# Editing a minibinder against an alkyl sulfatase dimerisation domain-containing protein

The target was an alkyl sulfatase dimerisation domain-containing protein from Pseudomonadota.

Target sequence: MGQGYGKVSWSIRAIWESYAGWFHHQSTTELYSVPAQSINADLIELAGGVNALVKRANDKFSSKEYEQALHLLDIVLSVNSSELSAVTLSIQVHEALLPLTDNFWLSAWLNNQLKLLKGGHTEALKV

Starting binder sequence: DEKIRKKRKIKILKEIIRNYGKQFSPEDIKKIEIVLEIIKEKADDDLKKEVEELLELLKEIKKK

This is the structural model for those sequences.
């Protein structure tokens, strides 16, 4: 069971939330859950801003702590989905994760995330 | 003053987590913990104490 379909540290929840596409900050439940959005913005401010989180995410990426890097970037992207520094690093983390898995579901998820990240970034640049 | 404002924000976050924290996913809790470590590294002694109390609260929530 080396694939760890039910045991992959990158959880089925993450697959589900990507399928929903907007679950982190656009679902009705997230809008009414007292603090999800408020906590993220305050956390960013208290940590010293987007640059501080992205710098820490880059440190985590450099030490191959990919899940922690993604968590930090997810907070930034939940507040501003077009934040270039976070999009750029998220692409790098997903690209690093892709060759590490032999799980078809995870590979399909990572490829779709890369498509969304690169497509959104590319579309902004085309305009 | 900025120090007082930051301390107030941490106290508000503590109350939110105390009241709603067990509704947070394990992933949300981990995200909060990672950022709190960043905040703690930059904090003066007073703010650091508040952040440490919040980290302990999160540990208790994770046990449940």
């Amino acid at each position: 069971m080396g694939q760890g379909y039910g045991k992959v540290s990158w959880s089925i929840r993450a697959i589900w939330e990507s399928y929903a596409g907007w679950f982190h900050h656009q679902s009705t439940t997230e809008l009414y859950s007292v603090p999800a959005q408020s906590i993220n913005a305050d956390l960013i401010e208290l940590a010293g801003g987007v640059n501080a989180l992205v710098k820490r995410a880059n440190d985590k990426f450099s030490s191959k702590e990919y899940e922690q890097a993604l968590h930090l970037l997810d907070i930034v992207l939940s507040v501003n989905s077009s934040e270039l520094s976070a999009v750029t690093l998220s692409i790098q983390v997903h690209e690093a994760l892709l060759p590490l898995t032999d799980n078809f579901w995870l590979s399909a998820w990572l490829n779709n995330q890369l498509k969304l990240l690169k497509g959104g970034h590319t579309e902004a640049l085309k305009v | 003053d900025e120090k007082i404002r930051k301390k107030r924000k941490i106290k508000i976050l503590k109350e939110i987590i105390r009241n709603y924290g067990k509704q947070f996913s394990p992933e949300d809790i981990k995200k909060i913990e990672i950022v709190l470590e960043i905040i703690k590294e930059k904090a003066d002694d007073d703010l650091k104490k508040e952040v440490e109390e919040l980290l302990e609260l999160l540990k208790e929530i994770k046990k449940k």

All structures, and all gains, losses and neutral effects on binding, were computed rather than measured.

## Valine 35 to proline

In the starting design, which served as the first baseline, Val35 sat in the binder's second helix against the target's Leu43 and Leu53. Were the binder to take on proline here, the predicted result would be a large loss of binding.

The mutant could not be placed reliably on the target. Proline lacks the backbone amide hydrogen that a helix uses for hydrogen bonding, so it probably distorted the helix at a hydrophobic contact. The baseline kept valine.

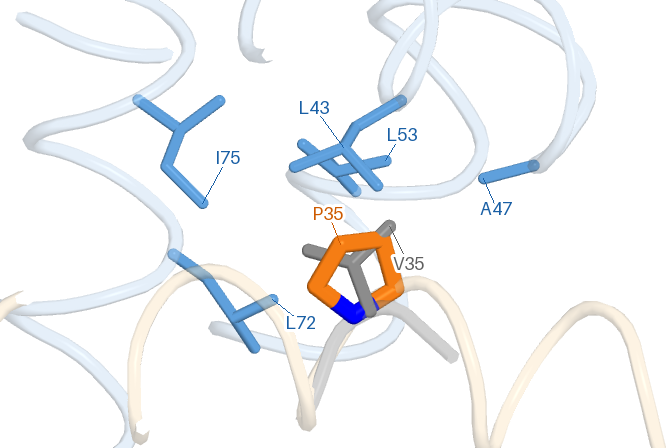
Valine 35 to proline, overlaid on the baseline pose, with the old side chain gray, the new one orange, and target residues including Leu43 and Leu53 blue. The close-ups each come from a single predicted structure, whose polar contacts are dashed; the text follows the consensus of the predictions, so the two can differ.

## Lysine 6 to arginine and glutamate 37 to lysine

Lys6, in the binder's first helix, rested on the target's Leu46, while Glu37, in the second, had no lasting partner on the target. With arginine and lysine swapped in, respectively, the design ended up a much weaker binder in the prediction.

No dependable binding arrangement emerged, and neither edit was kept. Arginine's broad tip may have fitted poorly, or the charge reversal at position 37 may have unsettled a lysine-rich helix, but the two effects could not be separated.

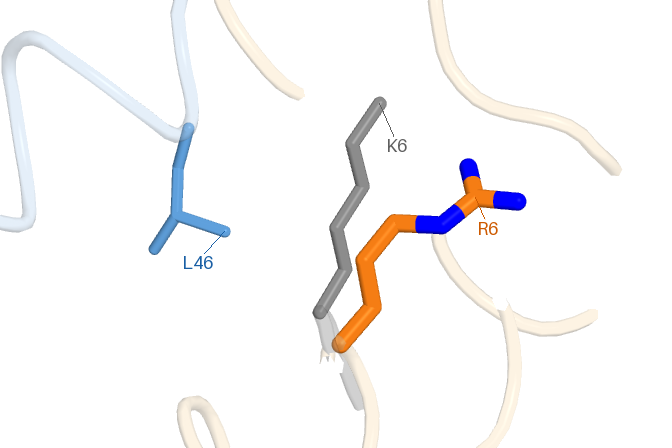
Lysine 6 to arginine, overlaid on the baseline pose beside the target's Leu46.

## Isoleucine 34 to valine

Ile34, in the binder's second helix, touched the target's Gln68, His71 and Leu72. As a result of shortening it to valine, predicted affinity decreased.

Of those partners, valine retained only Leu72. The binder's Val35 and Ile38 gained contacts with the target's Ile75 and Leu72, respectively, but apparently did not compensate. The position seemed to need a side chain long enough to span the patch, and isoleucine stayed.

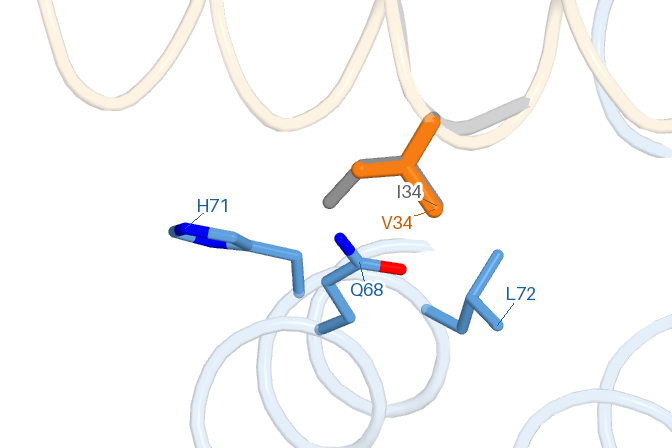
Isoleucine 34 to valine, with the target's Gln68, His71 and Leu72.

## Lysine 6 to glutamine

This mutant changed only the binder's Lys6, which lay against the target's Leu46. Were glutamine to take its place, the expected result would be a severe loss of binding.

The modelled complex was too uncertain to assign contacts, and lysine was retained. Its slender hydrocarbon stem may have suited Leu46 better than a polar amide did. Lost charge was not necessarily the cause, since the earlier arginine mutant had also fared badly, albeit with a second edit.

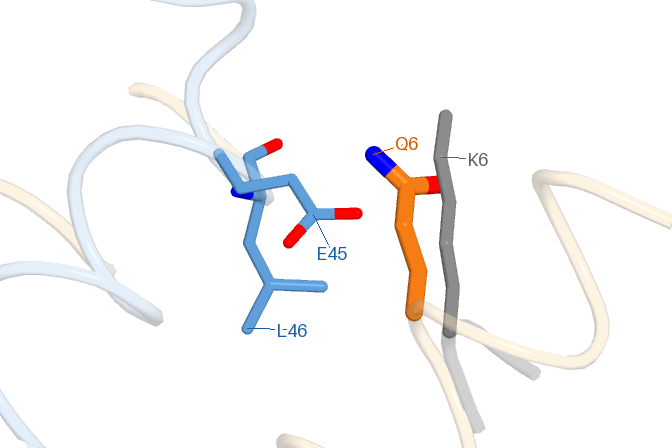
Lysine 6 to glutamine, overlaid on the baseline pose near the target's Glu45 and Leu46.

## Glutamate 41 to threonine

Glu41, in the binder's second helix, formed a salt bridge with the target's Arg56. With threonine swapped in, the design was computed to be a far weaker binder.

Its position on the target was left unresolved. Threonine is short, uncharged and less at home in helices, so it probably gave up the ion pair with nothing in return. The edit was dropped.

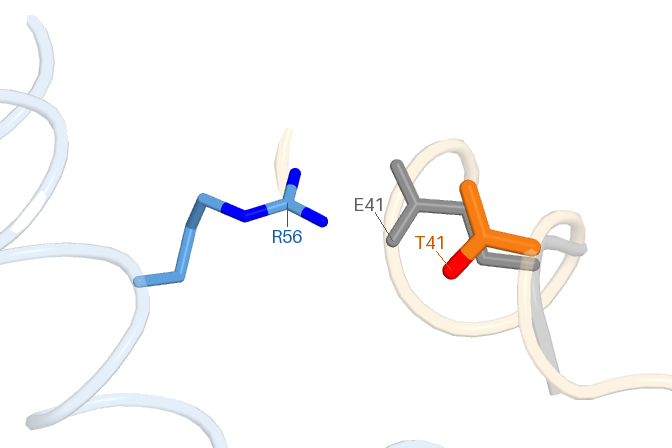
Glutamate 41 to threonine, overlaid on the baseline pose beside the target's Arg56.

## Leucine 13 to tyrosine

Leu13, in the binder's first helix, made a hydrophobic contact with the target's Ile39. As a result of the edit to tyrosine, predicted affinity fell sharply.

No trustworthy bound structure was obtained. A rigid ring ending in a hydroxyl may have been too long and too polar for the space that leucine filled. The baseline was unchanged.

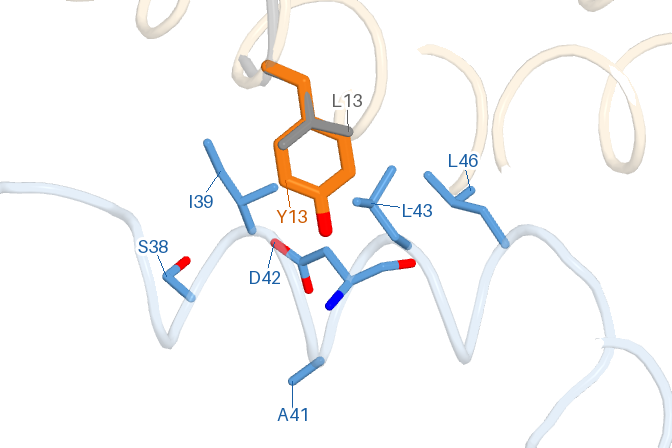
Leucine 13 to tyrosine, overlaid on the baseline pose among the target's Ile39, Asp42, Leu43 and Leu46.

## Glutamate 37 to valine

Glu37, in the binder's second helix, had no consistent contact with the target. Were the binder to carry valine there, the modelled result would be a large loss of binding.

The mutant found no well-defined place on the target, and direct contacts did not explain why. Both replacements at this position had removed a negative charge, so glutamate may have supported the helix or the binder's charge balance. It was kept.

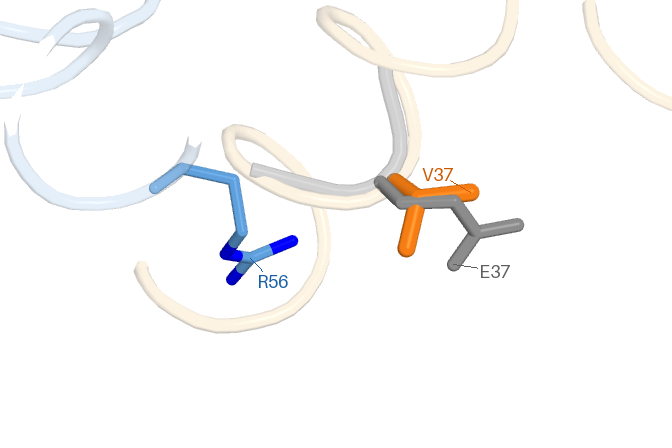
Glutamate 37 to valine, overlaid on the baseline pose with the target's Arg56.

## Glutamate 41 to arginine

This edit reversed the charge of the binder's Glu41, the salt-bridge partner of the target's Arg56. With arginine swapped in, the design ended up with much weaker predicted binding.

The complex was again uncertain, and the edit was discarded. Repulsion between the two arginines was plausible, but because neutral threonine had also been costly, loss of the salt bridge was the simpler shared explanation.

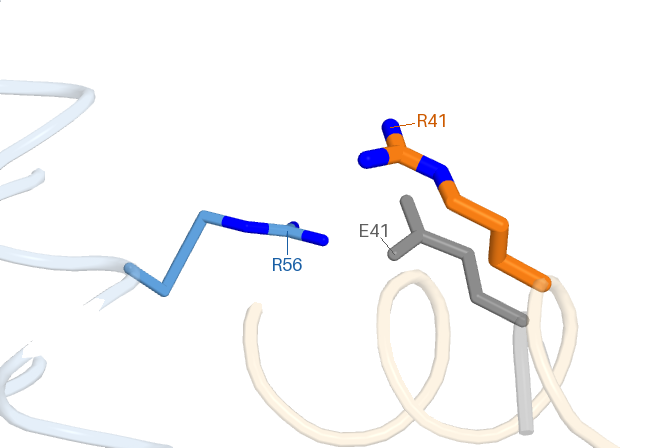
Glutamate 41 to arginine, overlaid on the baseline pose beside the target's Arg56.

## Tyrosine 20 to alanine and isoleucine 38 to phenylalanine

Tyr20, in the binder's first helix, touched the target's Val34, and Ile38, in the second, met the target's Ala47 and Arg56. As a result of changing them to alanine and phenylalanine, respectively, computed affinity dropped steeply.

New contacts could not be read with confidence. Removing one ring may have left a gap, and adding another may have caused crowding, but neither edit was tested alone. Both were set aside.

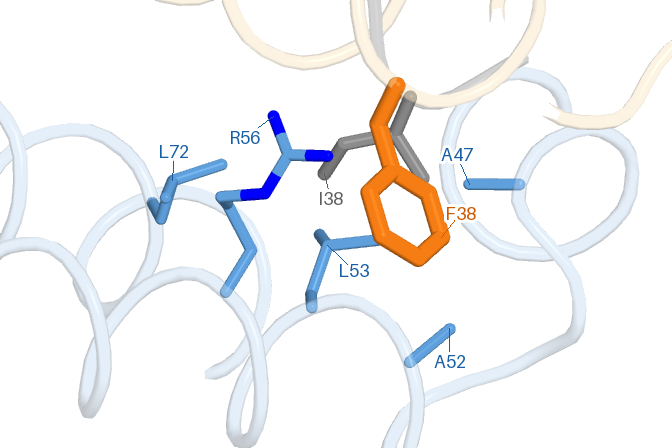
Isoleucine 38 to phenylalanine, overlaid on the baseline pose near the target's Ala47, Leu53 and Arg56.

## Glutamate 27 to arginine and isoleucine 39 to phenylalanine

In the binder's second helix, Glu27 leaned on the target's His71, and Ile39 on the target's Leu46 and Ala47. Were the binder to take on arginine at 27 and phenylalanine at 39, the predicted result would be a loss of binding.

This mutant also lacked a reliable placement. Either the reversed charge beside the histidine or the extra bulk at the hydrophobic contact could have been responsible. The starting design remained the baseline.

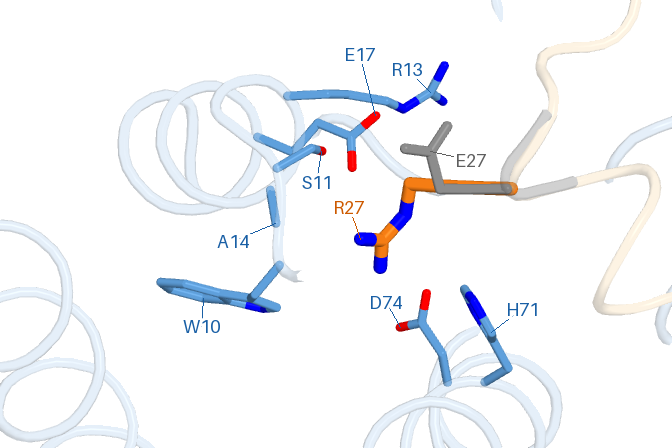
Glutamate 27 to arginine, overlaid on the baseline pose with the target's Arg13, Glu17, His71 and Asp74.

## Phenylalanine 24 to tryptophan

Phe24, in the loop between the binder's first and second helices, only grazed the target's Pro35 and Ile39. With tryptophan swapped in, the design ended up a far stronger binder in the prediction.

Trp24 nestled against the target's Pro35, Ala36 and Ile39 and hydrogen-bonded to the backbone of its Val34. The binder's Ile32 and Lys42 also gained packing against the target's Leu43 and Ala47, respectively. The larger indole ring probably filled unused space while supplying an NH donor that phenylalanine lacks. This mutant became the baseline.

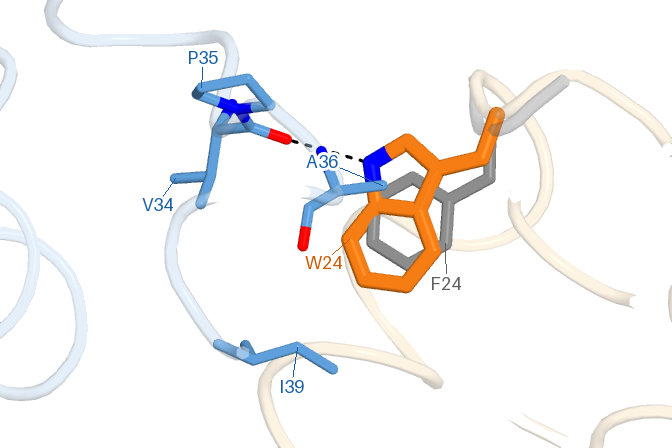
Phenylalanine 24 to tryptophan, with the target's Val34, Pro35, Ala36 and Ile39.

## Tyrosine 20 to glutamine and isoleucine 32 to tyrosine

In the new baseline, the binder's Tyr20 touched the target's Ile15, Ser33 and Val34, while Ile32, in its second helix, met the target's Ile39 and Leu43. As a result of placing glutamine at 20 and tyrosine at 32, expected affinity decreased greatly.

The binder shifted, with Gln20 merely brushing the target's Val34 and Tyr32 retaining only Leu43. Some contacts formed, including a salt bridge from the binder's Lys30 to the target's Glu67. However, the binder's Ile10 left the target's Leu46, and its Trp24 and Asp28 left the target's Ala36. Lost ring packing at 20, added bulk at 32, or both may have displaced the helices. Neither edit was kept.

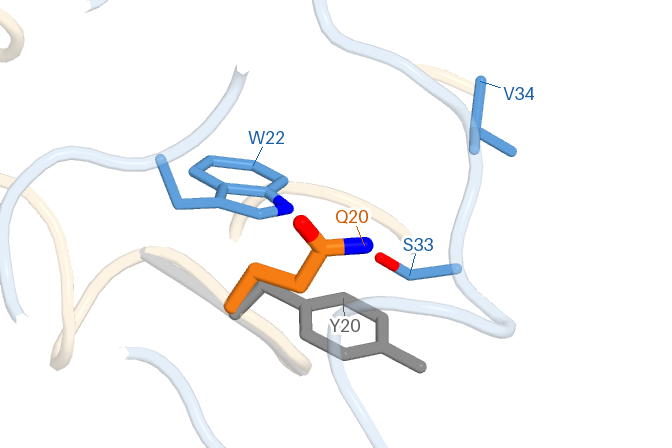
Tyrosine 20 to glutamine, with the target's Trp22, Ser33 and Val34.

## Tyrosine 20 to phenylalanine and aspartate 28 to tyrosine

The binder's Tyr20 lay across the target's Ile15, Ser33 and Val34, and Asp28, early in its second helix, touched the target's Ala36. Were these to become phenylalanine and tyrosine, respectively, the computed result would be a loss of binding.

Phe20 held only the target's Val34, while Tyr28 packed against and hydrogen-bonded to the target's Asn40. The binder's Lys31 gained a hydrogen bond to the target's His71, but Trp24 lost its bond to the target's Val34 and its contact with Pro35, and Ile32 lost the target's Ile39. Disturbing the tryptophan probably cost more than the new bonds returned, though either edit could have caused it. The baseline stood.

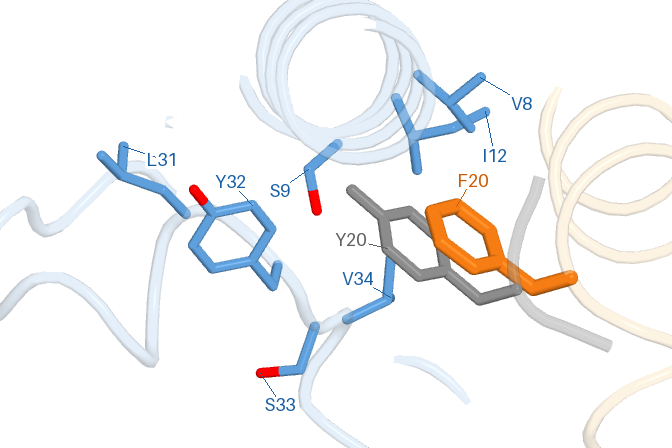
Tyrosine 20 to phenylalanine, with target residues including Tyr32, Ser33 and Val34.

## Lysine 31 to valine

Lys31, in the binder's second helix, ran along the target's His71, Asp74 and Ile75, forming a salt bridge with Asp74. With valine swapped in, the design was predicted to end up a much weaker binder.

No convincing complex resulted. Valine offered neither the reach of lysine's stem nor its charged tip, so both the packing and the ion pair were probably lost. Lysine stayed.

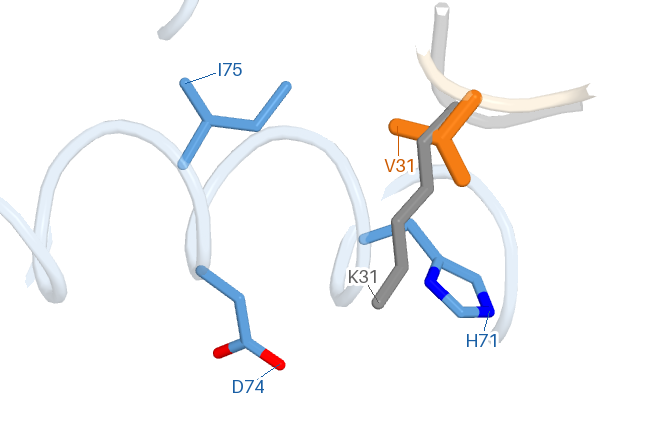
Lysine 31 to valine, with the target's His71, Asp74 and Ile75.

## Leucine 13 to isoleucine and isoleucine 34 to leucine

The binder's Leu13 touched the target's Ile39, and its Ile34 spanned the target's Gln68, His71 and Leu72. As a result of exchanging each for its isomer, isoleucine at 13 and leucine at 34, predicted affinity increased.

Both positions kept their partners. The binder's Ile38 gained the target's Leu53, while Lys42 stopped packing against the target's Ala47. Altered branching may have refined the fit without changing size or polarity, but neither edit could be credited alone. Both joined Trp24 in the baseline.

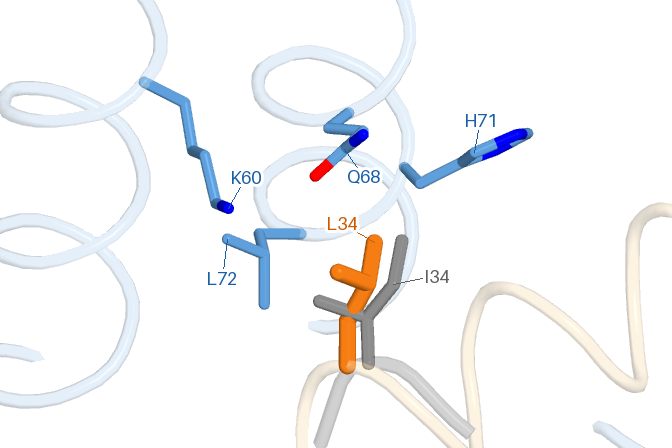
Isoleucine 34 to leucine, with the target's Lys60, Gln68, His71 and Leu72.

## Glutamate 15 to alanine and lysine 42 to leucine

Glu15, in the binder's first helix, scarcely reached the target's Ile15, whereas Lys42, in the second, hydrogen-bonded to the backbone of the target's Ala47. Were the binder to take on alanine at 15 and leucine at 42, the expected result would be a heavy loss of binding.

The binding geometry became uncertain. Leucine's side chain cannot donate a hydrogen bond, which made it a plausible cause, although the alanine may also have contributed. Both edits were dropped.

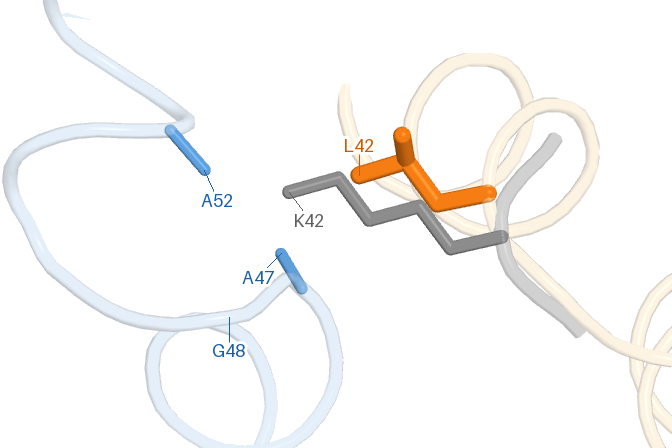
Lysine 42 to leucine, overlaid on the baseline pose near the target's Ala47, Gly48 and Ala52.

## Isoleucine 12 to valine and lysine 30 to serine

Ile12, in the binder's first helix, rested on the target's Ser18 and Tyr19, and Lys30, in the second, skimmed the target's His71. With valine and serine swapped in, respectively, the mutant was predicted to bind much like the baseline.

Val12 made only a glancing contact with the target's Tyr5, and Ser30 had no regular partner. The original contacts probably contributed little, unless the edits offset each other. Neither was carried forward.

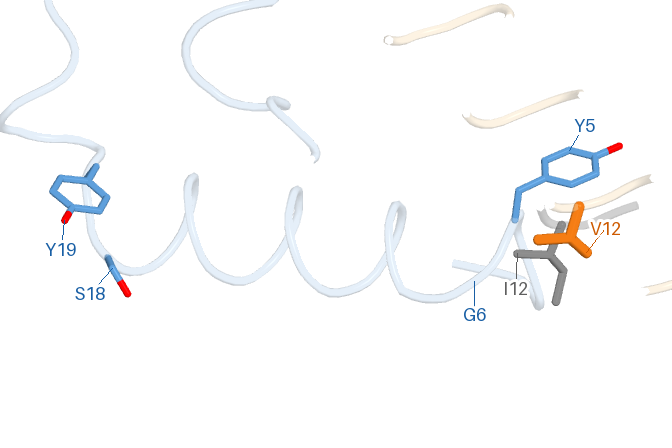
Isoleucine 12 to valine, with the target's Tyr5, Gly6, Ser18 and Tyr19.

## The resulting design

The best design combined phenylalanine 24 to tryptophan, leucine 13 to isoleucine and isoleucine 34 to leucine. Its interface was confidently modelled, and its predicted binding was far better than that of the starting design.

Final binder sequence: DEKIRKKRKIKIIKEIIRNYGKQWSPEDIKKIELVLEIIKEKADDDLKKEVEELLELLKEIKKK

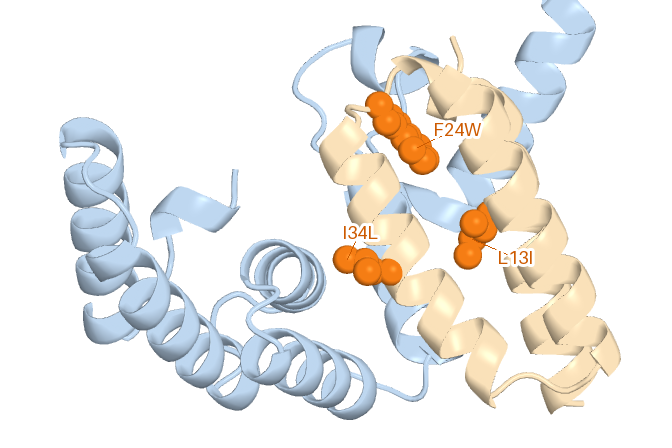
The whole final complex, with the target pale blue, the binder pale orange and the side chains that differ from the start as orange spheres.

The predictions favored a binder that laid aliphatic side chains along the target's hydrophobic surface around Ile39, Leu43, Leu46, Leu53 and Leu72. The binder's Ile13, Ile32, Leu34, Val35, Ile38 and Ile39 supplied much of this packing. The clearest single gain came from tryptophan at binder position 24, a large ring that could also donate a hydrogen bond to the target's backbone.

Around that core, the predictions favored keeping the binder's Lys31 opposite the target's Asp74, its Glu41 opposite Arg56 and its Lys6 against Leu46, along with its Glu37 despite the lack of a direct partner. Support for the binder's Tyr20 and Lys42 came only from paired edits, while positions 12 and 30 together tolerated smaller residues. The changes to avoid, by these predictions, were proline within the second helix, tyrosine at 13, a shorter side chain at 34, removal of either salt bridge above, and edits that pulled Trp24 from its contacts.